An arginine on one of the target's helices, with glutamates a turn away on either side, is the most distinctive residue of this site. The target is a DUF5659 domain-containing protein from Desulfuromonadia, and the binder is a 125-residue nanobody.

Target sequence: MKTFETESIDLAAFLTAAGNPPTVYLKPNASRALFEFTETEELREAIVSYERGAALPAKKLLTTRSALYREASRVVREGGGR

Starting binder: QVQLQESGGGLVQPGGSLRLSCAASGFTINTYGMSWVRQAPGEGREWVSYILPGGGITYYADSVKGRFTIARDNVKNTLYLLMDSLKSDDTAVYYCARHRPGARGIKNDENYDVWGQGTQVTVSS

A model of the two together, with the target as the first chain:
């Protein structure tokens, strides 16, 4: 199964809020997180929508971004920066 | 001690409803991704639903979408699975599980570091 990965928290938050489940893991050889998604047709459509400036409810997007930021920070702190 | 305890299973007729509960102790449930996973007799485990850390963003397996709802009560530190329109195919032991931070993917059992004991749901006439 193919995956899509991005370092962009803005794109990751959009994809997550649009219904694509993320996971967050430590980028190999770096102190930075990657956001990972299963590459589905739904995901590909969501990426295109993002690039075209699609709208989402603002509170949902901002809350999602905050949750991903906290998880990314945890992953980096526990895996890379000790 | 970190622990998850499920309850609320039972025998129900097709078309019926149940609410499963999963009480968490030893950690704050809101800070972790959480899943429900089920296992039918003689089958492997099947991921059912996931709720994102810190939020109400939820995801469902296609087989339960529109019928099941995952929810979290942060005051009671408890995860719920509200099951409606139950079918015989939903018969299984249902487990709640805590997603391990940094794990890759939400559907593999290996990505969960705390499991409950399970609660039996039986859908039969």

That arginine is the target's Arg74. Numbering runs sequentially along each chain and follows no antibody scheme. All structures and binding outcomes here come from computation, not experiment. Each variant is built on the running best and compared with it, beginning with the starting binder.

## Variant 1: position 31

Does p.Thr31Asp sacrifice predicted binding strength?

Prediction: No, strength improves. In CDR1, the binder's Thr31 hydrogen-bonds through its backbone to target Arg74, and aspartate keeps that bond. No new contact appears, so the gain plausibly comes from placing a negative charge near the arginine. The edit is carried forward.

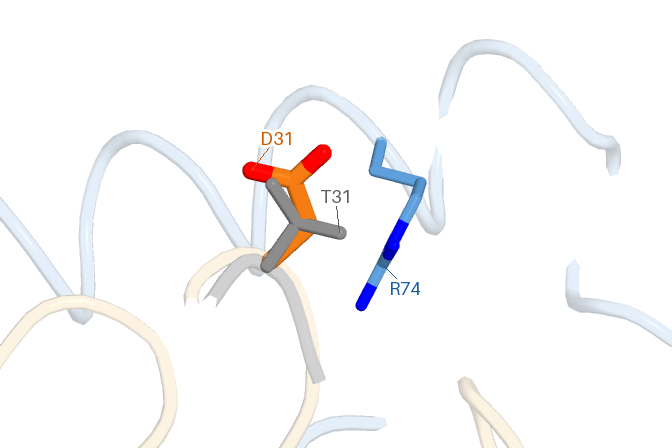
Close-up of p.Thr31Asp, with the old side chain in gray, the new one in orange and target Arg74 in blue. In every panel, a dashed line is a polar contact in that particular model; the text follows the consensus of the predictions, so the two can differ.

## Variant 2: position 104

Does p.Arg104Leu do anything to modelled binding at all?

Prediction: Yes, it weakens it greatly. The binder's Arg104, in CDR3, forms salt bridges with target Glu5 and Glu36, and both hydrogen-bonds to and rests against Tyr25. Leucine offers neither charge nor side-chain hydrogen bonds, which may be why the variant cannot be placed reliably on the target. Arginine stays.

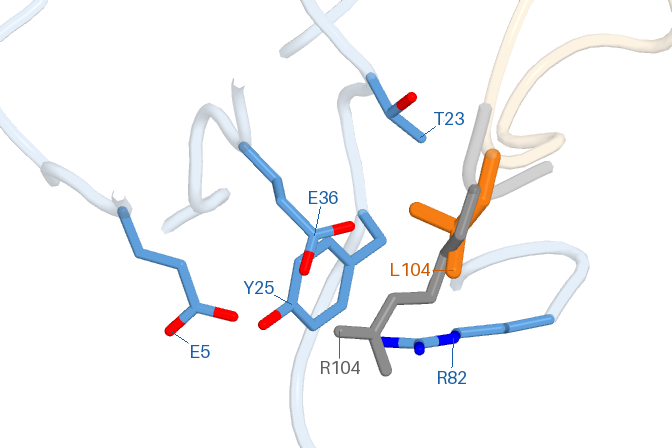
The p.Arg104Leu edit near target Glu5, Thr23, Tyr25 and Glu36.

## Variant 3: position 32

Is p.Tyr32Arg expected to make this nanobody a weaker binder?

Prediction: Yes, much weaker. The binder's Tyr32, in CDR1, lies against target Arg74. The edit replaces that aromatic contact with a positive charge close to another positive charge, and repulsion is the likely cost. The running best keeps its tyrosine.

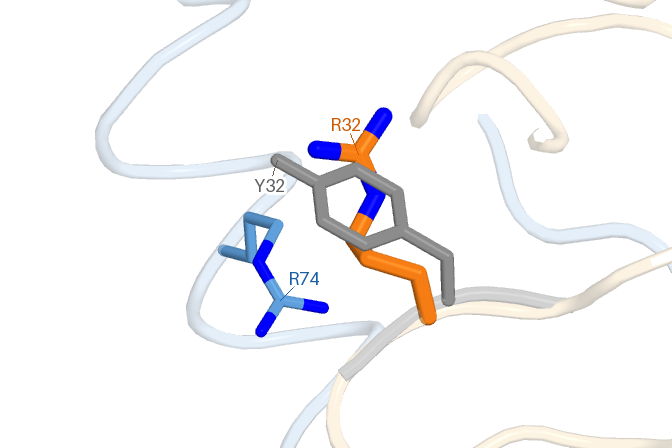
The p.Tyr32Arg edit beside target Arg74.

## Variant 4: position 101

Does p.Pro101Arg sacrifice computed binding strength?

Prediction: No, strength improves. The binder's Pro101, in CDR3, touches target Arg74. Arginine stretches along target Glu71, Arg74 and Val75 and forms salt bridges with Glu71 and Glu78, which apparently outweigh its closeness to Arg74's like charge.

Elsewhere, binder Tyr32 leaves target Arg74, while binder Asp31 gains packing and a salt bridge there. Binder Pro53 also settles against target Glu71. The edit joins p.Thr31Asp in the running best.

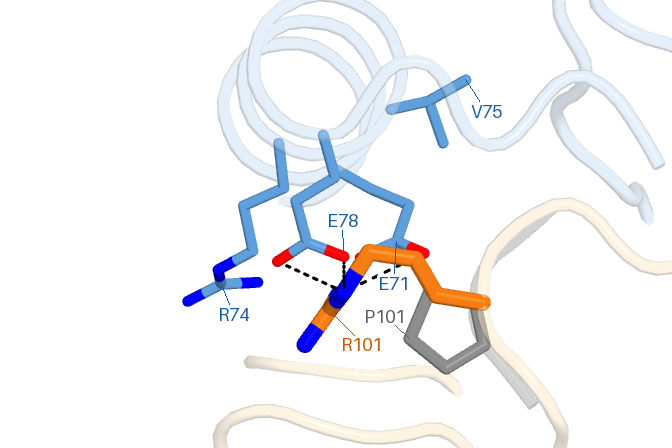
The p.Pro101Arg edit among target Glu71, Arg74, Val75 and Glu78.

## Variant 5: position 31

Does p.Asp31Lys have any effect on predicted binding?

Prediction: Yes, it weakens it severely. The binder's Asp31 now holds target Arg74 through packing, a backbone hydrogen bond and a salt bridge. With lysine, no dependable arrangement of the complex emerges, presumably because attraction turns to repulsion. Negative thus ranks above neutral here, and positive fares poorly. Aspartate remains.

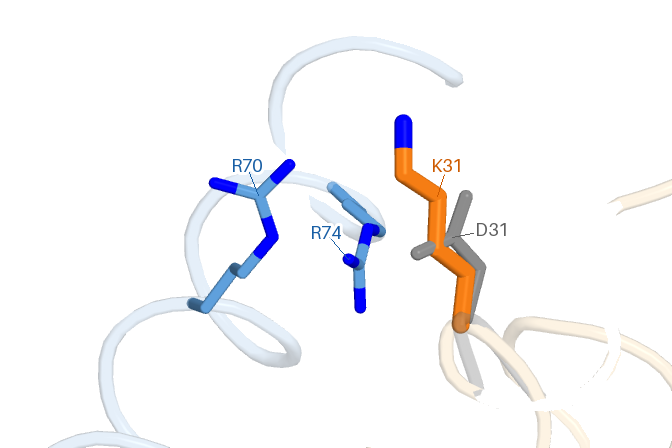
The p.Asp31Lys variant laid onto the earlier design's pose, with target Arg70 and Arg74.

## Variant 6: position 53

Does p.Pro53Gly make the modelled nanobody a weaker binder?

Prediction: Yes, far weaker. The binder's Pro53, in CDR2, sits against target Glu71, whereas the glycine variant's position on the target is uncertain. Glycine removes the ring's contact surface and frees the backbone, and either change could be responsible. Proline is retained.

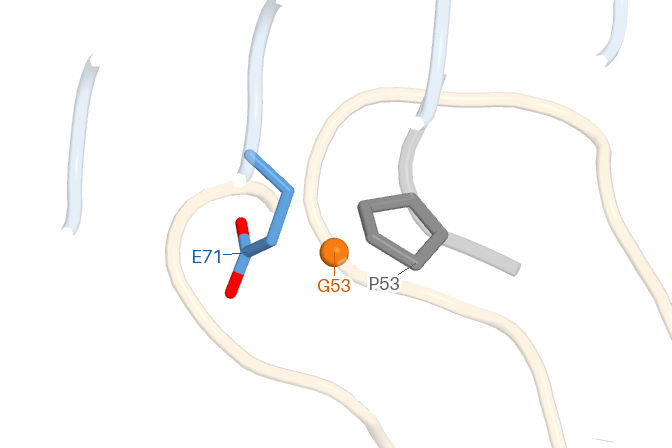
The p.Pro53Gly edit next to target Glu71.

## Variant 7: position 57

Does p.Ile57Val cost any predicted strength?

Prediction: No, strength is roughly preserved. The binder's Ile57, in CDR2, leans on target Lys60. Valine, one carbon smaller, gives up that contact and only grazes target Thr16 and Thr64, suggesting that the Lys60 contact contributes little. With no clear gain, the running best keeps isoleucine.

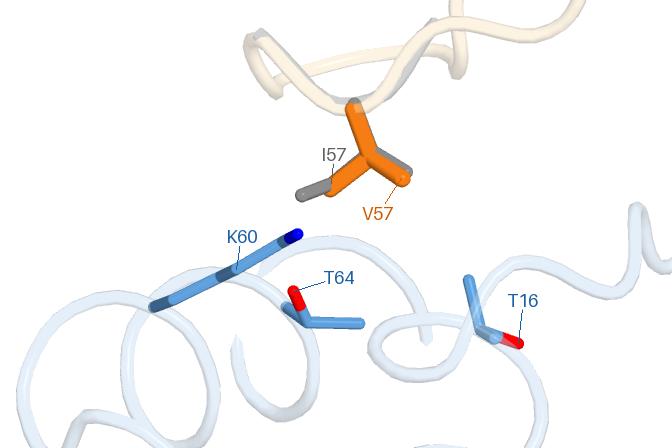
The p.Ile57Val edit with target Thr16, Lys60 and Thr64.

## Variant 8: position 59

Does p.Tyr59Leu change computed binding at all?

Prediction: Yes, it weakens it sharply. The binder's Tyr59, in CDR2, covers the target loop from Gly19 to Pro22 and hydrogen-bonds to the backbone of target Thr16. Leucine reaches only Pro21. Binder Leu52 also loses target Pro22, and binder Ile57 loses target Lys60. This surface seems to need the broad ring and its hydroxyl, and tyrosine stays.

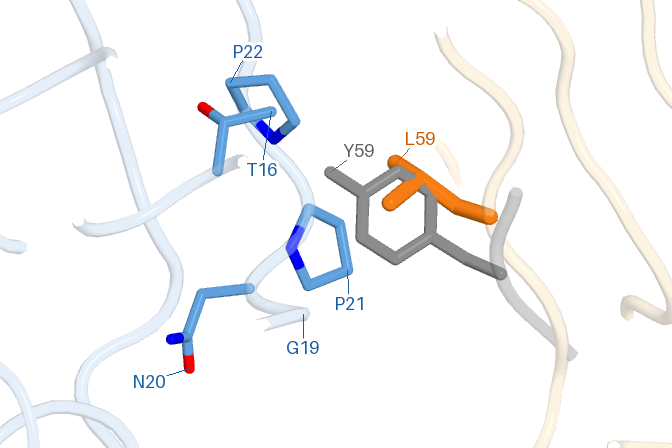
The p.Tyr59Leu edit with target Thr16, Gly19, Asn20, Pro21 and Pro22.

## Variant 9: position 55

Is p.Gly55Val expected to yield a weaker binder?

Prediction: No, a stronger one. The binder's Gly55, in CDR2, scarcely reaches target Ala67. Valine nestles against both Thr63 and Ala67 on the target helix, probably filling spare room over these small side chains with a compact nonpolar group. The running best now carries p.Thr31Asp + p.Gly55Val + p.Pro101Arg.

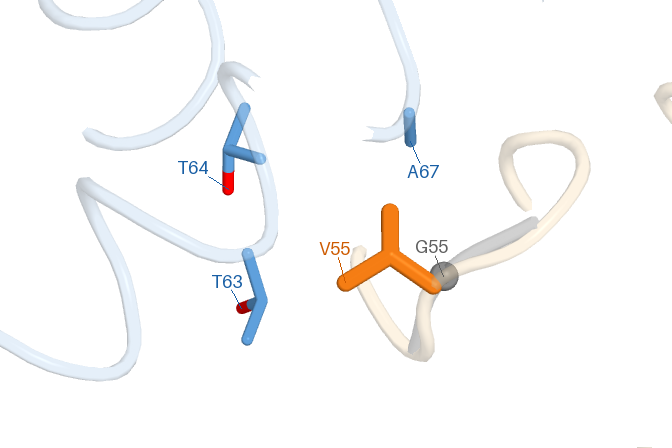
The p.Gly55Val edit beside target Thr63, Thr64 and Ala67.

## Variant 10: position 108

Does p.Asn108Tyr sacrifice modelled binding strength?

Prediction: No, strength is about the same. Neither asparagine nor tyrosine at this CDR3 position makes a lasting contact with the target, so the ring appears to have nothing to add. Binder Arg101 loses its packing against target Glu71 without evident cost. The edit is not carried forward.

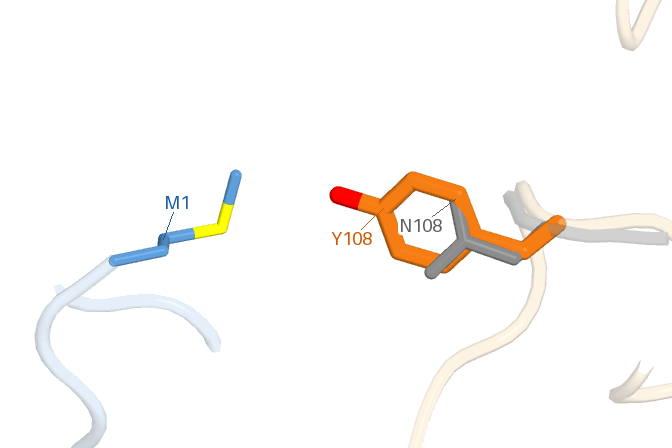
The p.Asn108Tyr edit with target Met1.

## Variant 11: position 108

Does p.Asn108Glu do anything to predicted binding?

Prediction: Not really, it is about neutral. Like asparagine, glutamate finds no consistent partner on the target. The backbone hydrogen bond from binder Gly105 to target Thr23 disappears, which suggests that this bond is not decisive by itself. The running best is unchanged.

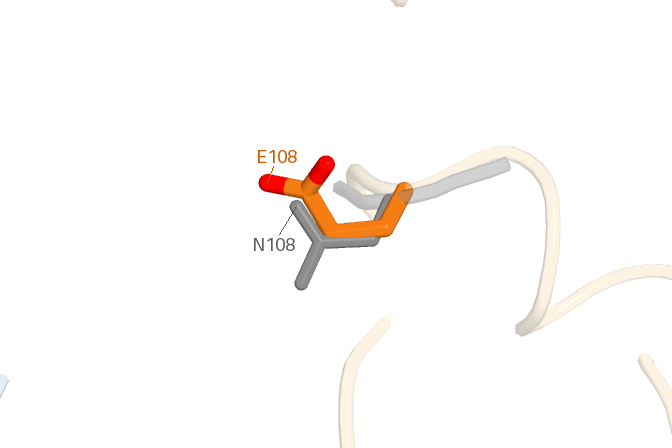
The p.Asn108Glu edit, with no target residue near enough to be drawn.

## Variant 12: position 102

Does p.Gly102Ser make the modelled design a weaker binder?

Prediction: Yes, much weaker. The binder's Gly102, in CDR3, only brushes target Val24, Tyr25 and Val75, yet the serine variant has no trustworthy fit to the target. Such light contacts do not explain the loss. There may be no room for a side chain, or the loop may need a backbone shape that favors glycine. Glycine stays.

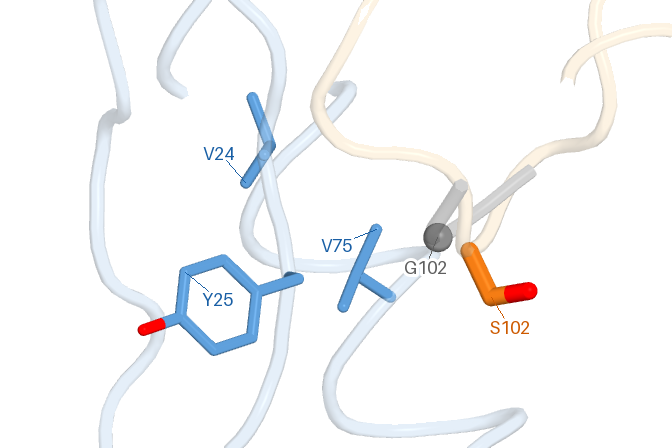
The p.Gly102Ser variant laid onto the earlier design's pose, with target Val24, Tyr25 and Val75.

## Variant 13: position 53

Does p.Pro53His give up computed binding strength?

Prediction: Yes, strength is sacrificed. Histidine keeps proline's contact with target Glu71 and adds Ala67. Meanwhile binder Ile57 gains target Thr64, but binder Tyr59 loses target Pro22. Since both a smaller and a larger replacement fall short, proline's restraint on CDR2 may matter more than contact area. The edit is set aside.

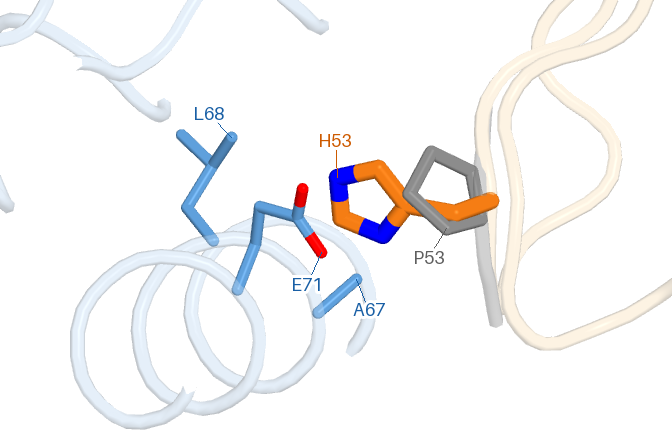
The p.Pro53His edit near target Ala67, Leu68 and Glu71.

## Variant 14: position 106

Does p.Ile106Gln affect predicted binding at all?

Prediction: Yes, it weakens it greatly. The binder's Ile106, in CDR3, makes a nonpolar contact with target Pro21. Polar glutamine holds no stable contact, and the nanobody shifts on the target.

Binder Trp47 now meets target Gly19 and Pro21, and binder Tyr50 also meets Pro21. However, binder Asp31 loses its packing and salt bridge with target Arg74, and binder Leu52 leaves target Pro22. Isoleucine appears to help align the whole interface, and it is kept.

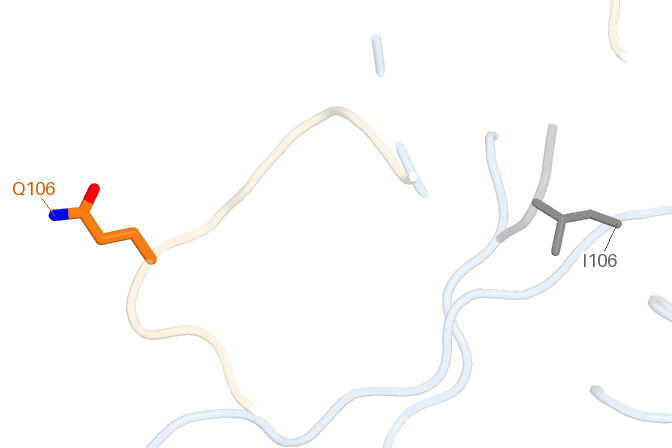
The p.Ile106Gln edit, with the old binder laid onto the new pose and no target residue near enough to be drawn.

## Variant 15: position 55

Is p.Val55Leu expected to make this a weaker binder of the target?

Prediction: Yes, far weaker. Leucine retains valine's contacts with target Thr63 and Ala67 and adds Thr64, while binder Ile57 loses target Lys60. That loss is tolerated in p.Ile57Val, so the contacts leave the size of the drop unexplained. The longer side chain may fit awkwardly against the helix. Valine remains.

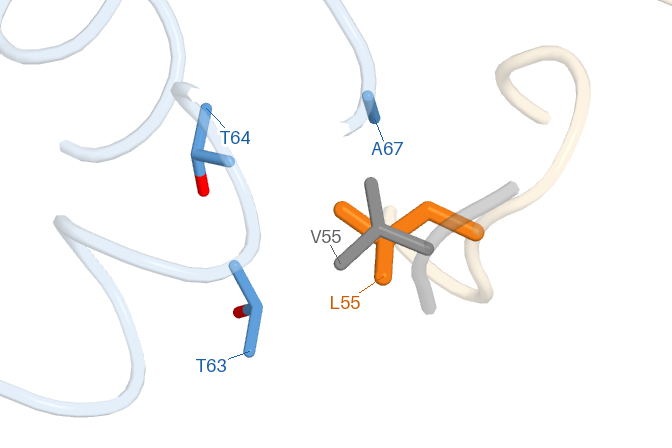
The p.Val55Leu edit beside target Thr63, Thr64 and Ala67.

## Variant 16: position 104

Does p.Arg104Met sacrifice predicted strength?

Prediction: Yes, a great deal of it. Methionine is long and flexible like arginine, but cannot reproduce its salt bridges to target Glu5 and Glu36 or donate a hydrogen bond to Tyr25. As with leucine, no convincing complex results, which points to the charged tip as the essential feature. Arginine is retained.

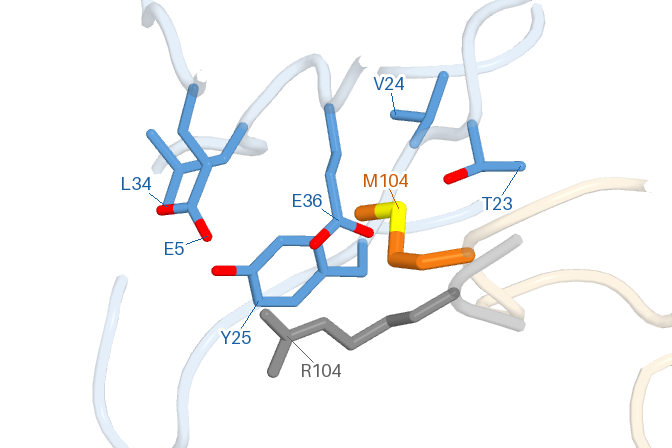
The p.Arg104Met variant laid onto the earlier design's pose, near target Glu5, Tyr25 and Glu36.

## Variant 17: position 55

Does p.Val55His do anything to computed binding?

Prediction: Yes, it weakens it. Histidine extends valine's packing on target Thr63 and Ala67 to Thr64, and hydrogen-bonds to Thr63 and the Thr64 backbone. Binder Ile57 moves from target Lys60 to Thr64. The new bonds may partly offset the cost of extra bulk, which would explain a milder loss than with leucine. Valine stays.

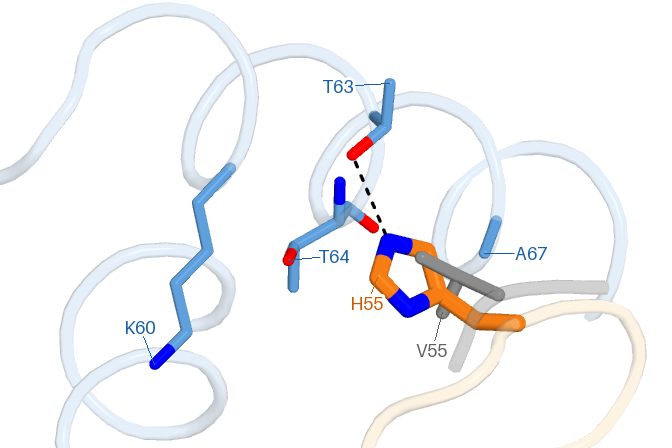
The p.Val55His edit with target Lys60, Thr63, Thr64 and Ala67.

## Variant 18: position 101

Does p.Arg101Ser make the modelled nanobody bind more weakly?

Prediction: Yes, much more weakly. Serine hydrogen-bonds to target Glu71 but gives up arginine's salt bridges with Glu71 and Glu78 and its packing along that helix. Binder Asp31 also loses its packing against target Arg74. Both serine and proline trail arginine, so reach and positive charge probably count here. The edit is dropped.

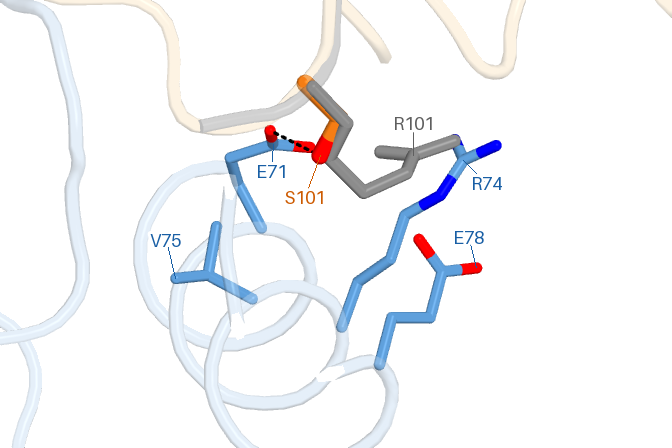
The p.Arg101Ser edit among target Glu71, Arg74, Val75 and Glu78.

## Variant 19: position 105

Does p.Gly105Leu cost predicted binding strength?

Prediction: Yes, the cost is large. The binder's Gly105, in CDR3, makes a backbone hydrogen bond to target Thr23. Leucine instead lies against target Thr3 and Glu36, and binder Arg101 loses its packing on target Glu71. Each lost contact is tolerated separately in a position 108 variant, so the cause may be their joint loss or a loop strained by the added side chain. Glycine is kept.

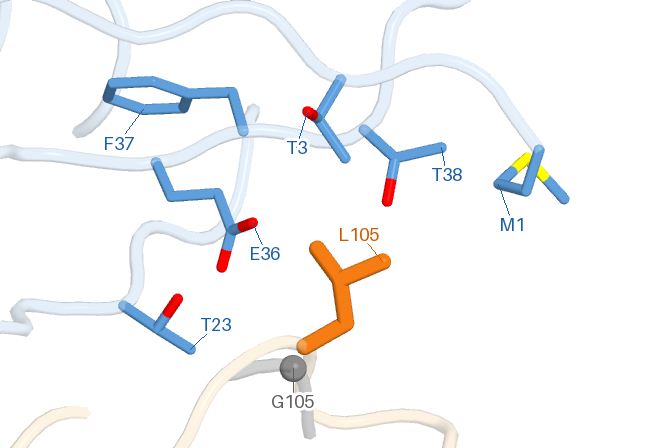
The p.Gly105Leu edit near target Thr3, Thr23 and Glu36.

## The overall best and what the target wants

The best design is p.Thr31Asp + p.Gly55Val + p.Pro101Arg. It is predicted to bind far better than the starting binder, and its interface is modelled with confidence.

Final binder: QVQLQESGGGLVQPGGSLRLSCAASGFTINDYGMSWVRQAPGEGREWVSYILPGVGITYYADSVKGRFTIARDNVKNTLYLLMDSLKSDDTAVYYCARHRRGARGIKNDENYDVWGQGTQVTVSS

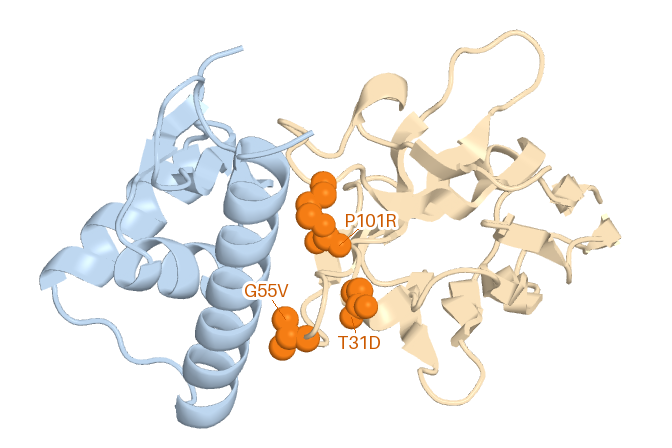
The whole final complex, with the target in pale blue, the binder in pale orange and the side chains that differ from the start as orange spheres.

The predictions favor a binder that matches the target's charges locally. That means aspartate at binder position 31 for target Arg74, arginine at 101 for target Glu71 and Glu78, and arginine at 104 for target Glu5, Glu36 and Tyr25. They disfavor positive charge at binder positions 31 and 32, and the uncharged residues tried at 101 and 104.

Over the target loop around Pro21, the predictions favor the binder's aromatic Tyr59 and nonpolar Ile106, with the untested Leu52 alongside. Against the target helix, they favor rigid Pro53 and compact Val55 in the binder, and larger residues at either position rank lower despite adding contacts. Binder positions 57 and 108 tolerate the edits tried. At binder positions 102 and 105, the predictions favor keeping glycine and avoiding an added side chain.